Designing an antibody against an actinomycete phospholipid-binding protein

A phenylalanine on a short helix is the landmark of this site on the target, a PBP-family phospholipid-binding protein from Actinomycetes. Around it lie glycine-rich loops and several charged side chains. The binder is an antibody Fv, with its VH and VL chains each numbered sequentially. All structures and binding outcomes here are computed, and none has been measured.

Target sequence: MRDPYAGIDGGAELSVTSEDFSDGGKLPLESTAEFVGNGGKDVSPQLSWSEVPEGTKSIYLHVFDPDAPTPAGWWHWSVINLPSDLRSLERGASTALPDGAITLRHDGGGHGYLGSAPPEGHGPHRYFFTVHALDTVLDLDENATATMAAFCTRGHVLARGYTVGTWEN

Starting design: VH: QVQLVESGPGRVKPSQTLSLTCTVSGDSISLEGVVWNWIRQPAGKELEWIGRIFPNDKTDYNPSLKSRVTISVDRSKNEFSLTLNSVTAADTAVYFCGRFFYYPRNFYWGQGTLVTVSS VL: AIQMTQSPSTLSASVGDRVTITCRASQDIKNDLAWYQQKPGKAPKLLIYDAKYLQSGVPTRFSGSGSGTEFTLTISSLQPDDFASYYCQQKEDGYTFGRGTKVEIK

Predicted complex (target, then binder):
Amino acid sequence: MRDPYAGIDGGAELSVTSEDFSDGGKLPLESTAEFVGNGGKDVSPQLSWSEVPEGTKSIYLHVFDPDAPTPAGWWHWSVINLPSDLRSLERGASTALPDGAITLRHDGGGHGYLGSAPPEGHGPHRYFFTVHALDTVLDLDENATATMAAFCTRGHVLARGYTVGTWEN
Amino acid sequence: QVQLVESGPGRVKPSQTLSLTCTVSGDSISLEGVVWNWIRQPAGKELEWIGRIFPNDKTDYNPSLKSRVTISVDRSKNEFSLTLNSVTAADTAVYFCGRFFYYPRNFYWGQGTLVTVSS
Amino acid sequence: AIQMTQSPSTLSASVGDRVTITCRASQDIKNDLAWYQQKPGKAPKLLIYDAKYLQSGVPTRFSGSGSGTEFTLTISSLQPDDFASYYCQQKEDGYTFGRGTKVEIK
Repeated sequence: MRDPYAGIDGGAELSVTSEDFSDGGKLPLESTAEFVGNGGKDVSPQLSWSEVPEGTKSIYLHVFDPDAPTPAGWWHWSVINLPSDLRSLERGASTALPDGAITLRHDGGGHGYLGSAPPEGHGPHRYFFTVHALDTVLDLDENATATMAAFCTRGHVLARGYTVGTWEN
Repeated sequence: QVQLVESGPGRVKPSQTLSLTCTVSGDSISLEGVVWNWIRQPAGKELEWIGRIFPNDKTDYNPSLKSRVTISVDRSKNEFSLTLNSVTAADTAVYFCGRFFYYPRNFYWGQGTLVTVSS
Repeated sequence: AIQMTQSPSTLSASVGDRVTITCRASQDIKNDLAWYQQKPGKAPKLLIYDAKYLQSGVPTRFSGSGSGTEFTLTISSLQPDDFASYYCQQKEDGYTFGRGTKVEIK
């Protein structure tokens, strides 16, 4: 799968970068899963993005692995209702998000940033760190699924962009 | 249903080695996403984490105990073990093994076994 | 090693009371804090993970708050089943438990 966003309206293009990895490059070790025991710490990487369109009311961020061995991939992190004037998140921000932001349930059943843990021998997985500028604030709570949040953005996305990190175990 | 059962001698003499085994049934000890733990609780005192072993066999020990502790896995028997060297009366406690799963989050503890260190 | 200071050590309360237990870490542990309930002769039961999220099957009268070095467990309306000992636990660097808070019938 080359582009999991093909056919999904993204509005204008946002530029998304990280100080911790280059686009298409390996994630830092600390951004991988702690439970693997290889030194991962479930630390969200630093992210920056370009200016958002006028009319942006909130920022929606997610981390999605389309290469996971499920028909629907694997959601590692989903954050809604970030402030519209926010342009970056520091390394480890998943544990200290701005007021008003809501972290949703990830596919591991918890909340927060779930570090990369591709199955051993499966080859490299792509992790899409995707930022959206929305013309609305989403009316969801922390029990919403990542899929529900993505669906609720339909018709509201003014801009979208991503950067891709990779990891192999 | 997953069950964890601690086994070993109920009494160990001072300066000897305490050895305990946690037998896992209803699930594989090789399951990804699970970290295997030993925790103890002296009578009337707080829980003390002893250490853990990861799926890749790496270990992480409580600094106060690490010079005396070894945790290992025997996958053929579906067991993991605790060895604590040079015990004293201060090592008398109830010892629990734990299956700490993060996908989904499920922390499962054994029933506990009392180990008394006495002459 | 990270030290966890828990207060009070003992708390007397009646059914229906609001109960508050606090835990202080010796250094910043972000949100890497869990709360456990333990009844005599039983293994601990996880109540709250990552400072504020309820474990599956835990009643909504339990809630957690805090980050960094200060954390609070609240029972909004104490029930008979809630008379137990409560422990905080950090997982930022290994695991360290608080000394516990025993919640007793007044």

The starting design serves as the first lead. Its VH Val35, Phe54, Tyr102 and Tyr103 surround the landmark, target Phe35, while VL meets target Thr95, Gly110, His111 and Glu142.

Variant 1. VH Phe54, in CDR-H2, rests against target Phe35, Val36 and Gly37. Is changing it to Tyr a downgrade from the current lead? Prediction: yes, a downgrade. Tyrosine keeps Phe35 and Gly37 but loses Val36, and a new hydrogen bond from VH Arg105 to the target Gly109 backbone does not compensate. The added hydroxyl may fit this largely nonpolar patch poorly.

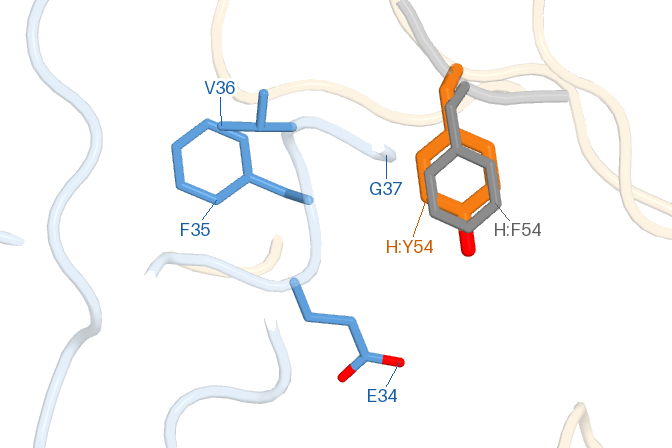
VH Phe54 to Tyr, with the old side chain gray, the new one orange, and target Glu34, Phe35, Val36 and Gly37 blue. In every panel, a dashed line is a polar contact in that particular model; only those that persist from model to model count as bonds in the text.

Variant 2. VH Lys58, in CDR-H2, only grazes target Gly37. What affinity change is expected from Lys58 to Thr? Prediction: none to speak of. Threonine hydrogen-bonds to the Gly37 backbone, perhaps merely replacing a bond to water. The current lead keeps lysine.

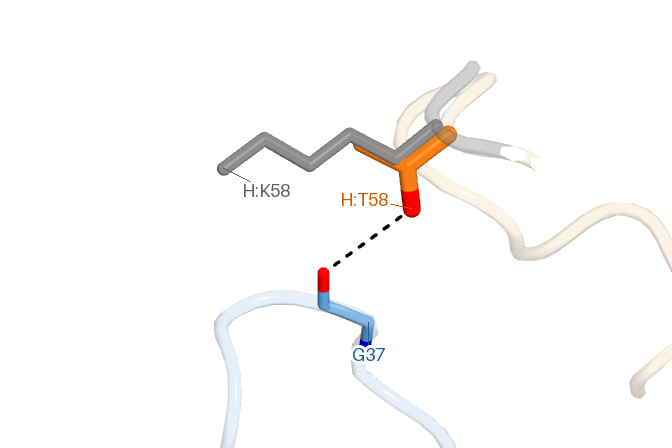
VH Lys58 to Thr beside target Gly37.

Variant 3. VL Tyr53, in CDR-L2, lies against target His111 and Glu142. Is binding lost when it becomes Leu and VH Phe54, on the target's Phe35 patch, becomes Trp? Prediction: yes, binding declines sharply. No reliable bound arrangement emerges, so there are no new contacts to read and neither change can be blamed alone.

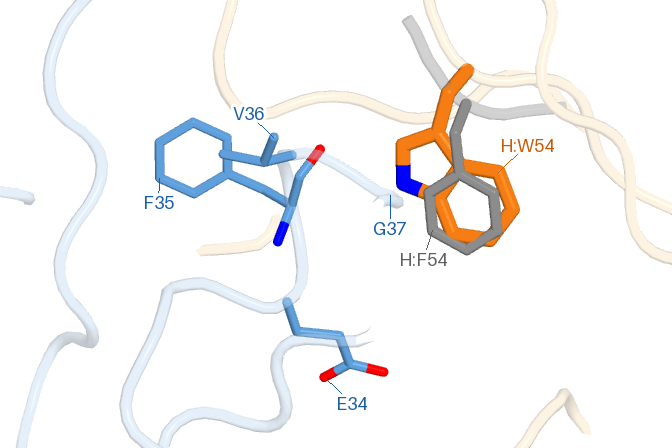
VH Phe54 to Trp with target Glu34, Phe35, Val36 and Gly37.

Variant 4. VH Pro55 in CDR-H2 brushes target Phe35 and Val36, VH Pro104 in CDR-H3 brushes Gly108, and VL Tyr53 meets His111 and Glu142. Is the effect on affinity of Pro55 to Val, Pro104 to Arg and Tyr53 to Lys positive, negative or null? Prediction: strongly negative. The antibody cannot be placed with confidence. Removing prolines could loosen both loops, though losing the tyrosine might be enough.

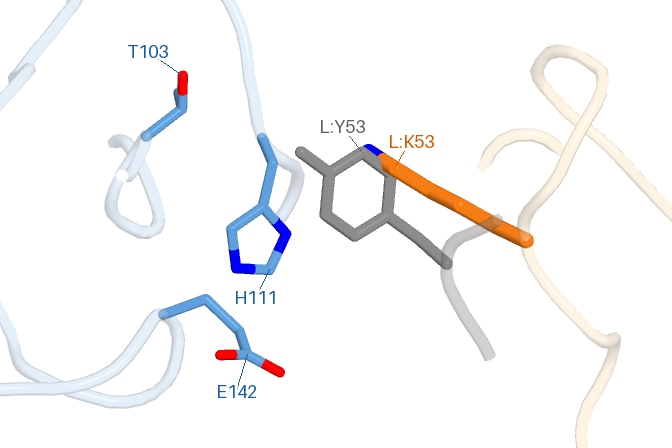
VL Tyr53 to Lys with target Thr103, His111 and Glu142.

Variant 5. VH Pro104, at the edge of target Gly108, becomes Glu, and VL Tyr53, against target His111 and Glu142, becomes Leu. Should this count as a downgrade? Prediction: yes, a large one. The binding geometry is again uncertain. Opposite charges at VH position 104 have now fared alike, which casts suspicion on the shared loss of Tyr53.

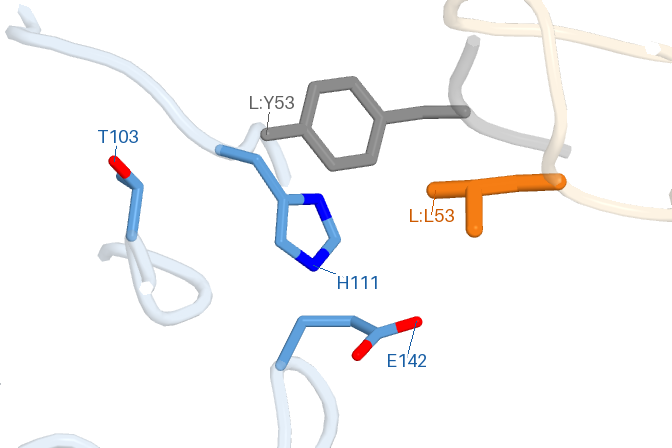
VL Tyr53 to Leu with target Thr103, His111 and Glu142.

Variant 6. VH Phe54 to Met and VL Tyr53 to Ser replace the rings facing target Phe35 and His111, respectively. How is affinity expected to change? Prediction: a large decrease. No convincing complex forms in the model. Flexible methionine and small serine may be poor substitutes for flat rings, but their effects cannot be separated.

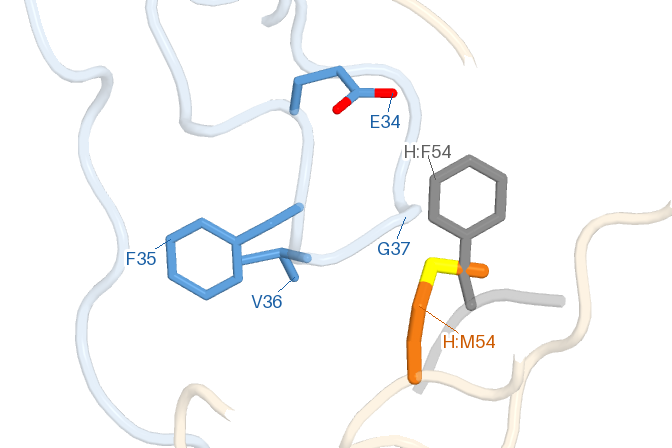
VH Phe54 to Met with target Glu34, Phe35, Val36 and Gly37.

Variant 7. This time only VL Tyr53, the neighbor of target His111 and Glu142, changes. Is binding lost with Tyr53 to Arg? Prediction: yes, it falls steeply. Yet arginine still lies against His111, hydrogen-bonds to it and forms a salt bridge with Glu142. These contacts do not explain the loss. Possibly a rigid ring fits better and costs less to strip of water, which would agree with the other Tyr53 replacements all lacking a ring.

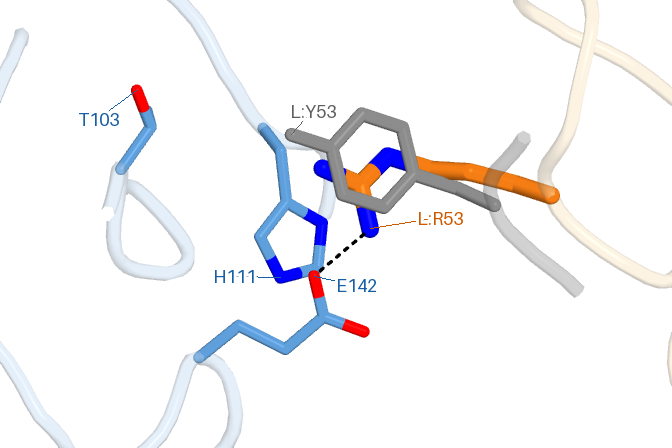
VL Tyr53 to Arg with target Thr103, His111 and Glu142.

Variant 8. VH Arg52 in CDR-H2 forms a salt bridge with target Glu34, VH Tyr102 in CDR-H3 touches Phe35, and VL Lys30 in CDR-L1 touches Thr95. Are Arg52 to Met, Tyr102 to Lys and Lys30 to Ala together positive, negative or null for affinity? Prediction: strongly negative. No dependable pose results. Losing the salt bridge and putting a charge beside Phe35 are both plausible causes.

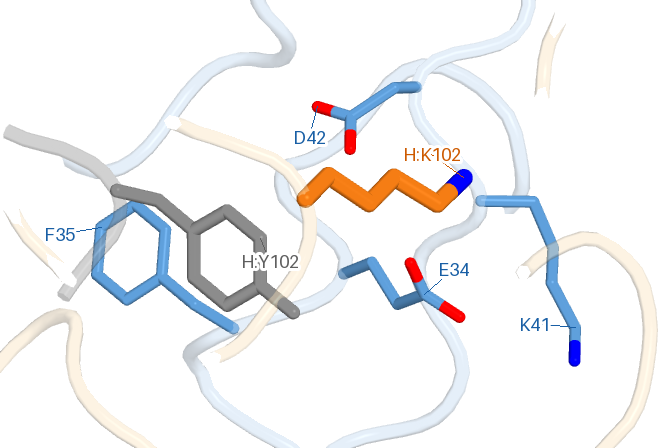
VH Tyr102 to Lys, laid onto the earlier design's pose, with target Glu34, Phe35, Lys41 and Asp42.

Variant 9. VH Gly33 in CDR-H1 skims target Phe35, VH Arg52 pairs with Glu34, and the VL framework residue Tyr49 covers Gly110. Do Gly33 to Glu, Arg52 to Gln and Tyr49 to Gly amount to a downgrade? Prediction: yes, a severe one. The model settles on no trustworthy complex. Glutamine lacks the charge for a salt bridge and glycine has no side chain to pack, so either could be responsible.

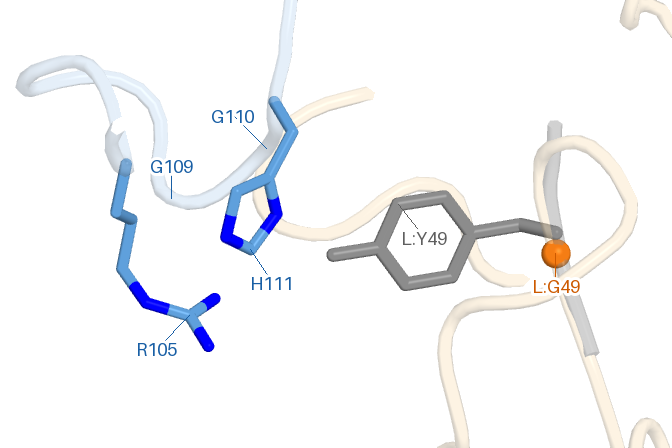
VL Tyr49 to Gly with target Arg105, Gly109, Gly110 and His111.

Variant 10. VH Phe54, on target Phe35 through Gly37, becomes Ile, and VL Tyr49, over target Gly110, becomes Asn. What is the expected affinity change? Prediction: a large decrease. The new contacts cannot be assigned. Both original rings sit against glycines, whose exposed backbone may suit a flat partner.

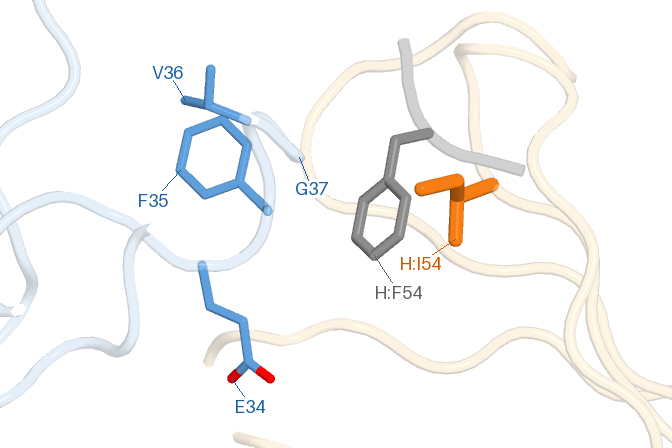
VH Phe54 to Ile with target Glu34, Phe35, Val36 and Gly37.

Variant 11. The same rings, over target Gly37 and Gly110, change again. Is binding lost with VH Phe54 to Gln and VL Tyr49 to Leu? Prediction: yes, it drops greatly. No clear binding mode appears. Swapping which position gets the polar residue brings no rescue, suggesting that shape matters at one or both.

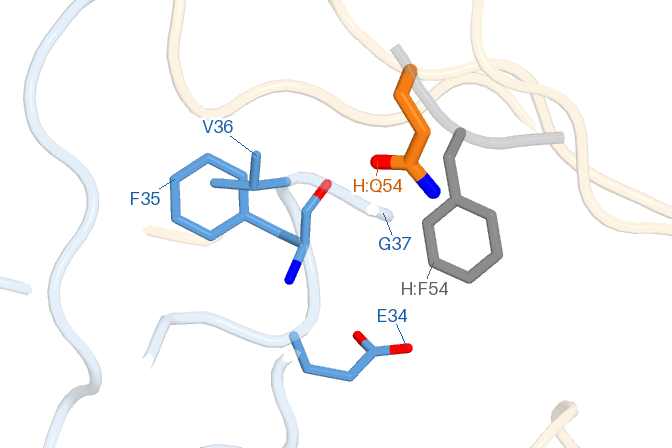
VH Phe54 to Gln with target Glu34, Phe35, Val36 and Gly37.

Variant 12. VH Pro104 makes only glancing contact with target Gly108. Is the effect of Pro104 to Asn on affinity positive, negative or null? Prediction: positive. Asparagine itself just brushes Gly108 and Gly110. However, VH Tyr102 gains contact with target Ala33 and a hydrogen bond to Asp42, and VH Pro55 settles against target Phe35. Releasing proline's backbone constraint may let the antibody seat better. This becomes the current lead.

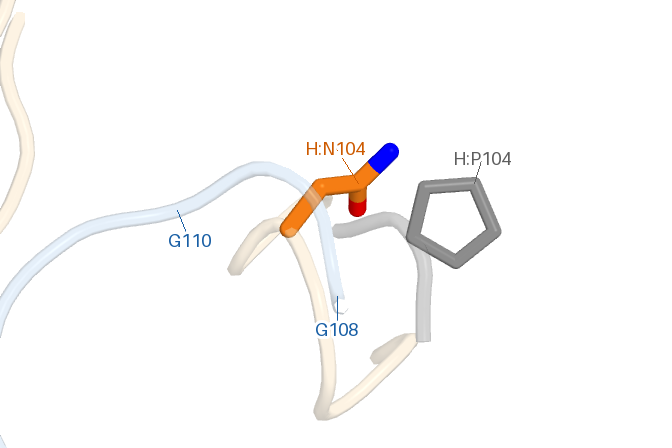
VH Pro104 to Asn with target Gly108 and Gly110.

Variant 13. VH Tyr102 now touches target Ala33, Phe35, Asp42 and Leu114, and hydrogen-bonds to Asp42 and the Gly115 backbone. VH Gly33 skims Phe35, while VH Arg105 in CDR-H3 has no lasting contact. Is the combination of Gly33 to Glu, Tyr102 to Met and Arg105 to Tyr a downgrade? Prediction: no, an upgrade. Met102 nestles against target Phe35 and Trp74, Glu33 still only skims Phe35, and Tyr105 finds no steady partner. VL Tyr49 gains a hydrogen bond to target Arg105, and VH Glu32 gains one to the target Glu120 backbone, though this brings like charges close. VH Pro55 and Tyr103 lose their packing with target Phe35 and Trp74, respectively. Pliable, nonpolar methionine may suit its aromatic neighbors in a way lysine would not, but no change is isolated. All three join the current lead.

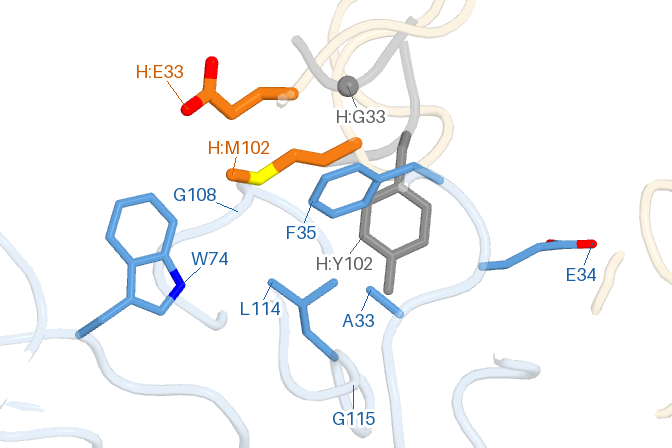
VH Tyr102 to Met and Gly33 to Glu with target Ala33, Glu34, Phe35, Trp74, Gly108, Leu114 and Gly115.

Variant 14. VH Leu31 and Val34, in CDR-H1, make no consistent target contact. What should Leu31 to Ile with Val34 to Tyr do to affinity? Prediction: decrease it. Neither replacement engages the target, but VH Met102 loses target Trp74, and VL Tyr49 loses its bond to target Arg105. Altered packing within the antibody may shift its binding surface. The current lead stays.

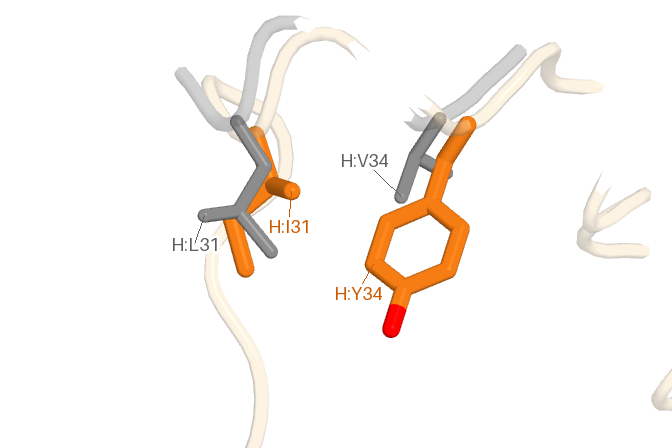
VH Leu31 to Ile and Val34 to Tyr, with no target residue close enough to draw.

Variant 15. VH Asp57 in CDR-H2 and VL Asp32 in CDR-L1 also lack steady target contacts. Is binding lost with Asp57 to Glu and Asp32 to Tyr? Prediction: no, it is gained. Tyr32 joins VL Lys30 and Asn31 against target Thr95, while Glu57 remains unengaged. The added packing is the likelier cause, although neither change is tested alone. Both are kept.

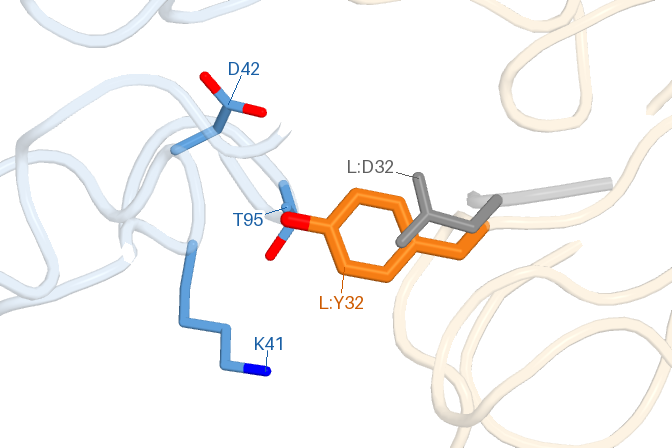
VL Asp32 to Tyr with target Lys41, Asp42 and Thr95.

Variant 15 is the best design overall and is predicted to bind far better than the start, with a confidently modelled interface. It carries VH Gly33 to Glu, Asp57 to Glu, Tyr102 to Met, Pro104 to Asn and Arg105 to Tyr, plus VL Asp32 to Tyr.

Final design: VH: QVQLVESGPGRVKPSQTLSLTCTVSGDSISLEEVVWNWIRQPAGKELEWIGRIFPNEKTDYNPSLKSRVTISVDRSKNEFSLTLNSVTAADTAVYFCGRFFMYNYNFYWGQGTLVTVSS VL: AIQMTQSPSTLSASVGDRVTITCRASQDIKNYLAWYQQKPGKAPKLLIYDAKYLQSGVPTRFSGSGSGTEFTLTISSLQPDDFASYYCQQKEDGYTFGRGTKVEIK

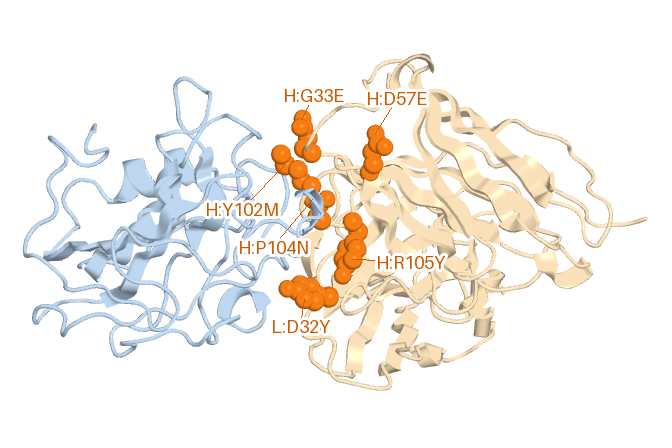
The final complex, with the target pale blue, the binder pale orange and side chains that differ from the start as orange spheres.

For this target, the predictions favor a mostly nonpolar enclosure for Phe35, built from VH Val35, Phe54 and Met102, with VH Glu33 also packing there in the final model. Beside it, they favor keeping a positive VH Arg52 opposite target Glu34, and a polar VH Asn56 that hydrogen-bonds to target Asn38 and the Val36 and Gly37 backbone. Tyrosines cover much of the rest: VH Tyr103 on target Asp42, His106, His111 and Leu114, VL Tyr49 on Gly110, VL Tyr53 on His111 and Glu142, and VL Tyr32 on Thr95.

Single changes give the firmest advice, favoring Phe over Tyr at VH 54, Asn over Pro at VH 104, and Tyr over Arg at VL 53. The other preferences rest on combined changes or modelled contacts. The predictions discourage replacing the rings at VH 54, VL 49 and VL 53, neutralizing VH Arg52, and pairing Ile31 with Tyr34 in VH. They also show that an extra hydrogen bond or salt bridge does not by itself mean stronger predicted binding.